# Nanobody variants against the N-terminal domain of RimO

The target was the MTTase N-terminal domain of the ribosomal protein uS12 methylthiotransferase RimO from Lawsonia intracellularis.

Target sequence: LRCHAISLGCPKNRVDTERLLGSLGIPLTFIDYPNNADFVFINTCSFIHTAVQESVNTILQLVADVEELSEKPFIIVAGCFVGRYGEKILKKDIPEVDLWLDNKEIESWNEQILLALN

Starting nanobody, numbered sequentially along the chain: QVQLQESGGGLVQPGSSLRLSCAASGFDFEEYNMHWVRQAPGKGPEWVSIIFSLIGLANYATSVKGRFSISRDNPSKTLYLQMNSLRPEDSAVYYCARDEYIESGGRTRRVLPYRGQGTQVTVSS

Here is the predicted structure of the unmutated complex.
């Protein structure tokens, strides 16, 4: 599977995101753009707290970037932004995102991702 | 029946400010994300801004960020767009819009099926 990963915060959080996704036990290729991605992963967890507005801006920009694609990637958003608002609110306000992963449930993220991608 | 009525447009000089209003009726205004969209003559619609119903945040097109501010007053069921530092390229008919979602190809997608008749903004140099 081809993954486009976006990590908010410092550049080393991209490495941490890729290590997390690499633990899924499935073959992943990380790509620099959402074009031709099977899924996109936006990580809002970092050692440097991301402003809530930056998270919403990033999510909406990604949604806009993929809207014109003939094959839209599966969109996963995880981390502190999700924990702040909760999945119910976020599904209603931003319905374009396919999977919301709450930072309070980090131990189940791998299972939830594998189920959703299957 | 969903009804949206825009007002507040006009002819102004570059650098001026205008405040647009949108009166909403026929639906539970407070439960919906609201948008501004504009259309210049001979061009397709251009999305301008969103204000979310539940999370309360706003987002803007790059062309207007820092100059425009969207807001809402849920008790009066009114949406606003404060437009500062207006430029000739901001000239357009401005529409407020309510979003909906649809399921297409197993995916949820946002659409803007409801809008008013628009209010004309003309910025003349």
């Amino acid at each position: 599977l081809r993954c486009h990963a976006i990590s908010l915060g410092c550049p080393k959080n991209r490495v941490d995101t890729e290590r997390l996704l690499g633990s899924l036990g499935i073959p992943l290729t990380f790509i620099d753009y959402p074009n031709n991605a099977d899924f996109v992963f936006i990580n809002t967890c970092s050692f440097i707290h991301t402003a809530v507005q930056e998270s919403v801006n990033t999510i909406l920009q990604l949604v806009a970037d993929v809207e014109e694609l003939s094959e839209k990637p599966f969109i996963i958003v995880a981390g502190c932004f999700v924990g702040r608002y909760g999945e119910k609110i976020l599904k209603k306000d931003i319905p374009e995102v396919d999977l919301w992963l709450d930072n309070k449930e980090i131990e189940s993220w791998n299972e939830q991702i594998l189920l959703a991608l299957n | 029946q969903v009804q949206l009525q825009e007002s507040g447009g006009g002819l102004v000089q570059p650098g001026s400010s205008l405040r647009l209003s949108c009166a909403a009726s026929g639906f539970d205004f407070e439960e919906y994300n609201m948008h501004w969209v504009r259309q210049a003559p001979g061009k397709g619609p251009e999305w301008v801004s969103i204000i979310f119903s539940l999370i309360g945040l706003a987002n803007y097109a790059t062309s207007v960020k820092g100059r425009f501010s969207i807001s809402r007053d849920n008790p009066s069921k009114t949406l606003y767009l404060q437009m500062n530092s207006l430029r000739p390229e901001d000239s357009a008919v401005y529409y407020c819009a309510r979003d909906e979602y649809i399921e297409s190809g197993g995916r949820t997608r946002r659409v803007l099926p409801y809008r008013g008749q628009g209010t004309q903004v003309t910025v003349s140099s």

All structures and changes in binding described here were computed, and none was measured.

## 1. N33Y

Editing CDR1 with N33Y made predicted binding far weaker. N33 had hydrogen bonded to the backbone of target D93, whereas the tyrosine variant could not be placed reliably on the target. The ring was probably too large for a spot suited to a short amide. The starting nanobody remained the working design.

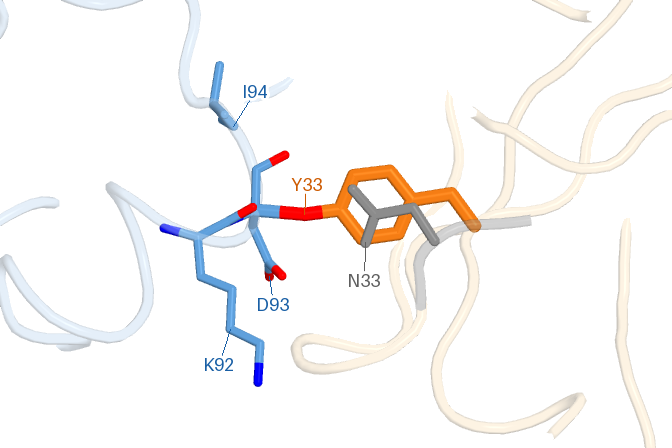
N33Y beside target K92, D93 and I94, with the old side chain in gray, the new one in orange and target residues in blue. Throughout, dashed lines are the polar contacts of just the one model drawn; the discussion ignores those that don't recur across predictions.

## 2. L54N and T108N

With L54N in CDR2 and T108N in CDR3, predicted binding was about the same. L54 had rested against target I89, K92 and D93, with a backbone hydrogen bond to D93. Asparagine lost the K92 contact but added a side-chain hydrogen bond to D93, possibly an even trade. N108 lay against target P95 as threonine had. Neither edit was kept.

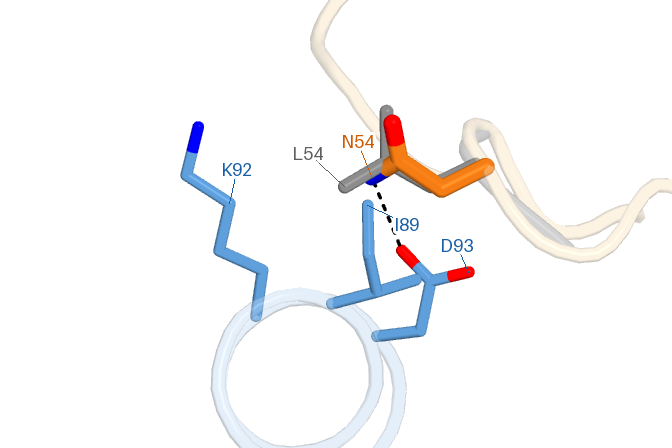
L54N with target I89, K92 and D93.

## 3. E31D and T108D

Predicted binding was weaker with E31D in CDR1 and T108D in CDR3. Binder position 31 kept its backbone hydrogen bond to target K92, but D108 only grazed target P95 and E96, where threonine had packed against the proline. A carboxylate near the acidic E96 may have been unfavorable, although the two edits were not separated. Both were dropped.

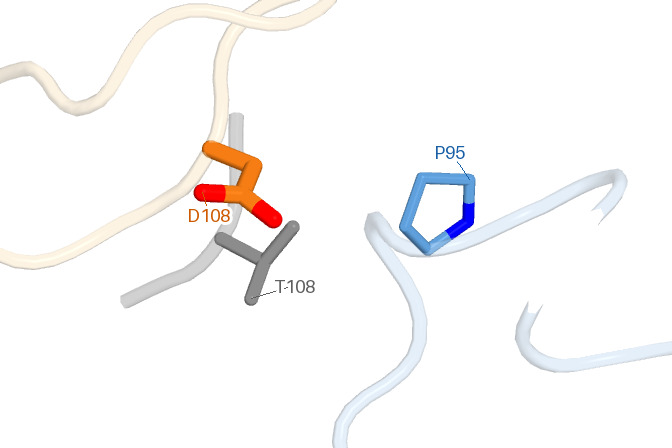
T108D next to target P95.

## 4. F52N and R107K

This design combined F52N in CDR2 with R107K in CDR3, and its predicted binding was much weaker. F52 had covered target L60, D93 and I94, while R107 had formed a salt bridge to target D98 and hydrogen bonds to the backbone of K72 and P73.

No dependable model of the new complex emerged. Asparagine offers little hydrophobic surface and lysine cannot match arginine's spread of hydrogen bonds, so either edit could have been responsible. The working design stood.

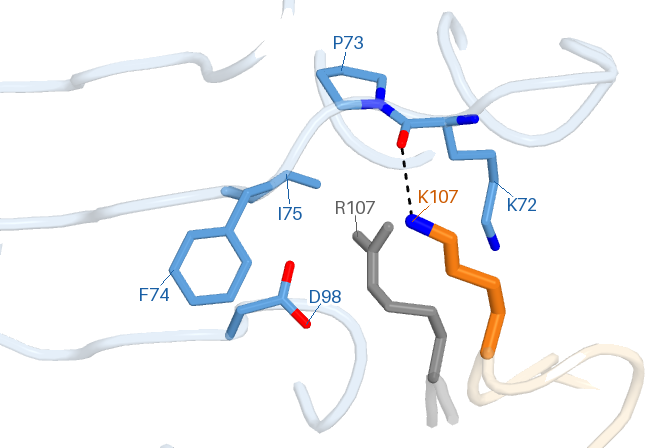
R107K among target K72, P73, F74, I75 and D98.

## 5. I55M and R109K

I55M in CDR2 and R109K in CDR3 left predicted binding essentially unchanged. I55 had packed against target Y85, and the longer methionine also reached F81, L90, D93 and I94. Meanwhile, K109 lost the salt bridge that arginine had made to target E67. The extra packing may have offset that loss, and neither edit was carried forward.

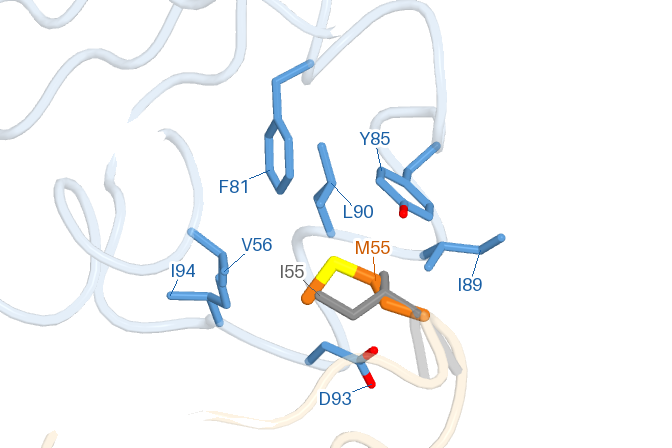
I55M with target residues including F81, Y85, L90, D93 and I94.

## 6. F52L and L54N

Two CDR2 edits, F52L and L54N, gave stronger predicted binding. L52 retained the contacts with target L60 and D93 but gave up I94. N54 exchanged packing on target I89 and K92 for an additional hydrogen bond to D93.

Nearby, binder I55 gained contacts with target L90 and D93, and binder L57 with target Q53, suggesting that the loop had settled more closely against the helices. This became the working design.

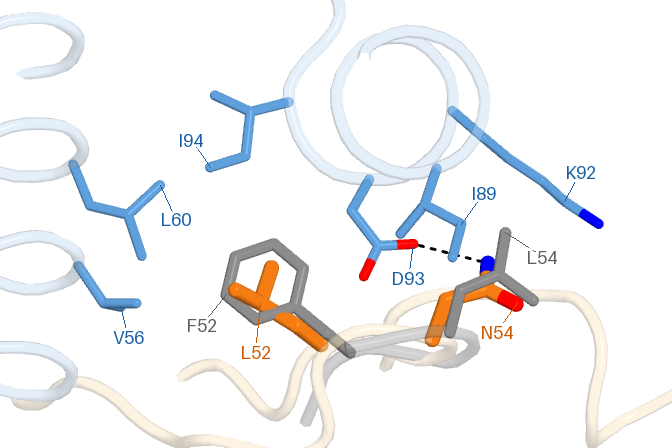
F52L and L54N with target V56, L60, I89, K92, D93 and I94.

## 7. I55E and Y101W

Predicted binding became far weaker when I55E in CDR2 was paired with Y101W in CDR3. I55 had sat against target Y85, L90 and D93, and Y101 had touched target P95 and hydrogen bonded to the D93 backbone. The variant had no trustworthy binding pose. Burying an acid among hydrophobic residues beside an aspartate was a likely problem, though the bulkier tryptophan may have contributed. Both edits were discarded.

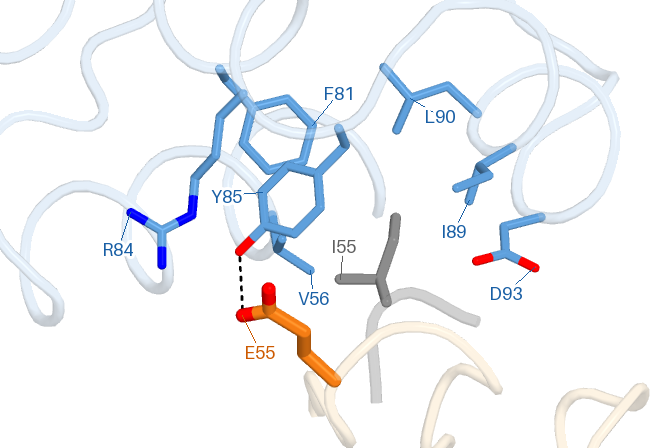
I55E with target residues including F81, Y85, L90 and D93.

## 8. L52R and R110K

L52R in CDR2 and R110K in CDR3 sharply weakened predicted binding. L52 had packed against target L60 and D93, and R110 had made a salt bridge with target E96. The new complex was too uncertain to read contacts from. Lysine preserved the charge at 110, so the long, charged arginine beside target L60 seemed the likelier cause, but neither edit was tested alone or kept.

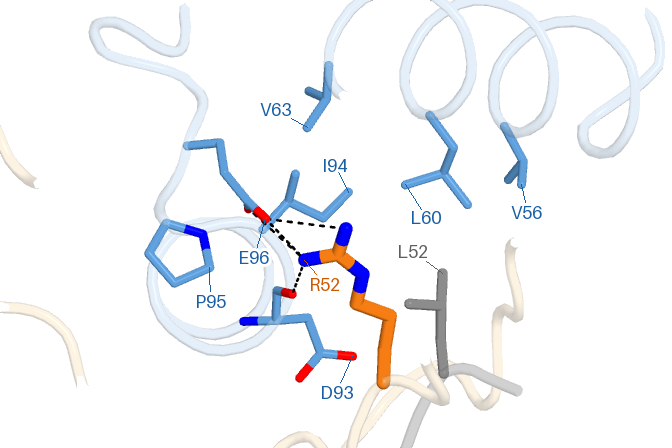
L52R with target residues including V56, L60, D93 and I94.

## 9. N54L

On its own, N54L made no clear difference to predicted binding. Leucine regained the packing on target I89 and K92 and lost the side-chain hydrogen bond to D93, while the backbone bond persisted. The position apparently accepted either arrangement, which pointed to F52L as the useful edit in design 6. The working design retained N54.

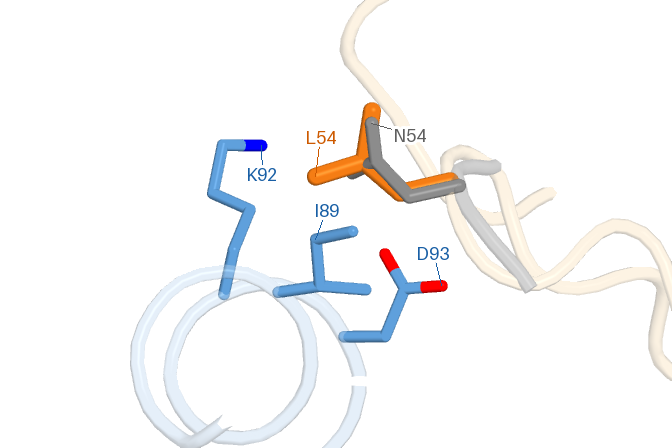
N54L beside target I89, K92 and D93.

## 10. S53A and T108D

Predicted binding held roughly level with S53A in CDR2 and T108D in CDR3. Alanine removed the serine's hydrogen bond to target D93, and D108 again made only glancing contact with target P95 and E96. Elsewhere, binder L52 picked up target V56. The contacts did not clearly explain why the losses cost so little, and the pair was not adopted.

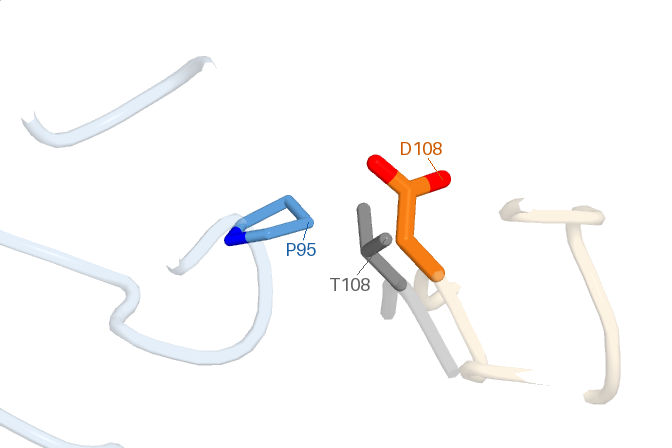
T108D alongside target P95.

## 11. L52F

Restoring phenylalanine with L52F made predicted binding weaker. The ring reached target I94 as well as L60 and D93, but binder I55 lost its packing on target L90 and D93, and binder L57 lost target Q53. Those were the very contacts gained in design 6. This single edit showed the preference for leucine, probably because the larger ring kept its neighbors from seating well. L52 stayed.

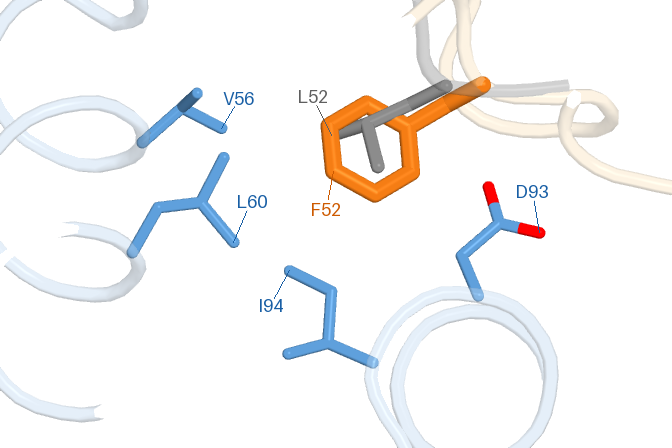
L52F with target V56, L60, D93 and I94.

## 12. N54L and I102S

Combining N54L with the CDR3 edit I102S left predicted binding about where it was. L54 again swapped a hydrogen bond to target D93 for packing on I89 and K92. Binder position 102 made no consistent target contact as either isoleucine or serine, which fitted the lack of effect. The working design did not change.

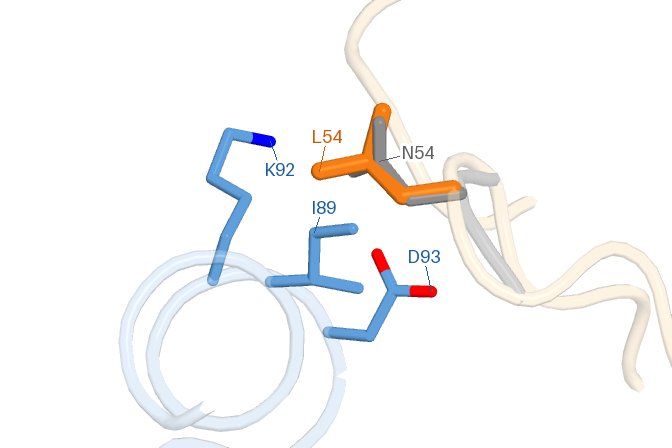
N54L and target residues I89, K92 and D93.

## 13. S53A

Predicted binding was slightly stronger with S53A alone. The hydrogen bond to target D93 disappeared and alanine scarcely touched that residue, so the local contacts did not explain the gain. Binder R109 was no longer close to the like-charged target K72, though any link was uncertain.

A53 joined the working design. Comparison with design 10 hinted that T108D had carried a small cost there.

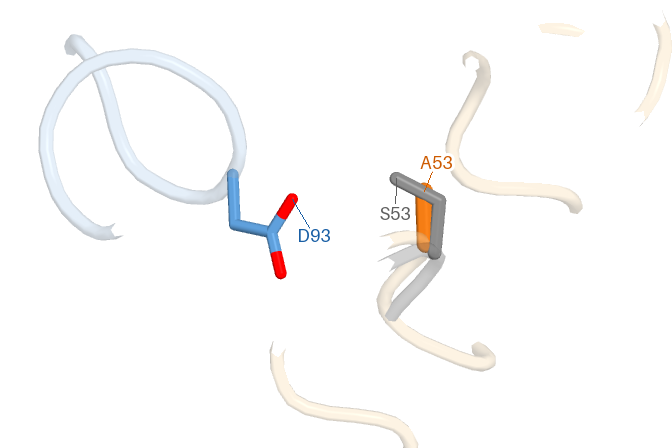
S53A next to target D93.

## 14. Y101T and T108N

The CDR3 edits Y101T and T108N together strengthened predicted binding. T101 kept the contact with target P95 but lost tyrosine's packing on E96 and its hydrogen bond to the D93 backbone. N108 rested on P95 as T108 had.

New hydrogen bonds ran from binder R110 to the target D93 backbone, from binder R107 to the target P73 backbone, and from binder N59 to target N57. A smaller residue at 101 may have let the arginines settle closer. T108N had been part of a neutral pair in design 2, but no variant isolated either edit. Both were carried forward.

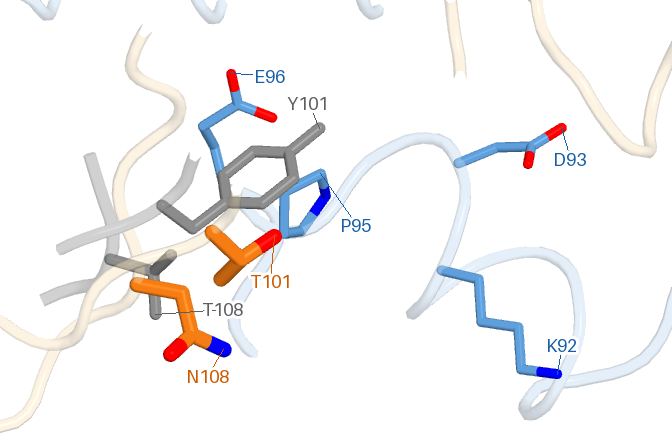
Y101T and T108N with target K92, D93, P95 and E96.

## 15. N33K

With N33K in CDR1, predicted binding was far weaker. Lysine hydrogen bonded to the backbone of target K92 instead of D93, and lay against D93. CDR2 contacts shifted too, with binder I55 trading its packing on target L90 and D93 for I89. Together with N33Y, this suggested that larger side chains disturbed the fit here, even with a charge complementary to D93. N33 was retained.

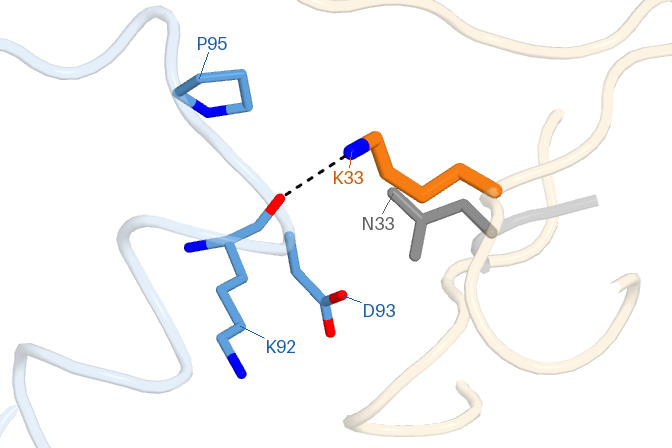
N33K near target K92, D93 and P95.

## 16. L57I

The CDR2 edit L57I had no appreciable effect on predicted binding. Isoleucine touched the same target residues as leucine, V52, Q53 and V56, so this helix face seemed to accept either branching pattern. The edit was not kept.

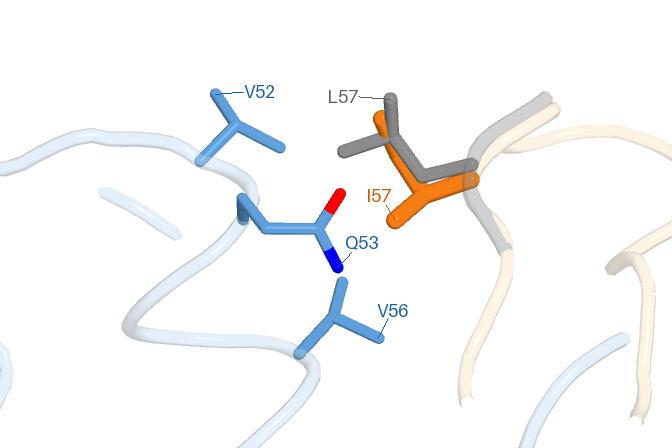
L57I against target V52, Q53 and V56.

## The best design and what the target favored

Design 14 was the best overall. It carried F52L, S53A, L54N, Y101T and T108N, had a confidently modelled interface, and was predicted to bind far more strongly than the starting nanobody.

Final sequence: QVQLQESGGGLVQPGSSLRLSCAASGFDFEEYNMHWVRQAPGKGPEWVSIILANIGLANYATSVKGRFSISRDNPSKTLYLQMNSLRPEDSAVYYCARDETIESGGRNRRVLPYRGQGTQVTVSS

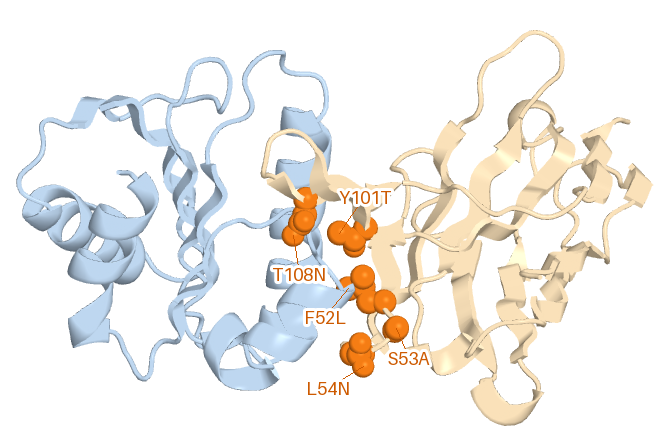
The whole final complex, with the target in pale blue, the binder in pale orange and side chains that differ from the start as orange spheres.

The predictions favored an interface centered on target D93, which received hydrogen bonds from binder N33, N54, R110 and the backbone of I55. Position 33 did best with its short amide. Position 54 accepted asparagine or leucine, and alanine had a slight edge over serine at 53.

Against the target helices, the models favored aliphatic side chains: leucine over phenylalanine at binder position 52, isoleucine or perhaps methionine at 55, and leucine or isoleucine at 57. Binder N59 and the A58 backbone added hydrogen bonds to target N57 and Q53, respectively.

In CDR3, the favored arrangement put small, neutral residues at 101 and 108 against target P95, while R107, R109 and R110 paired with target D98, E67 and E96, respectively.

The predictions argued most directly against large residues at binder position 33 and phenylalanine at 52. On the less certain evidence of paired edits, they also disfavored polar or charged residues at 52 and acids at 55 or 108. Extra contacts from a single side chain were a poor guide, since predicted binding improved most when a ring was removed and neighboring residues gained contacts.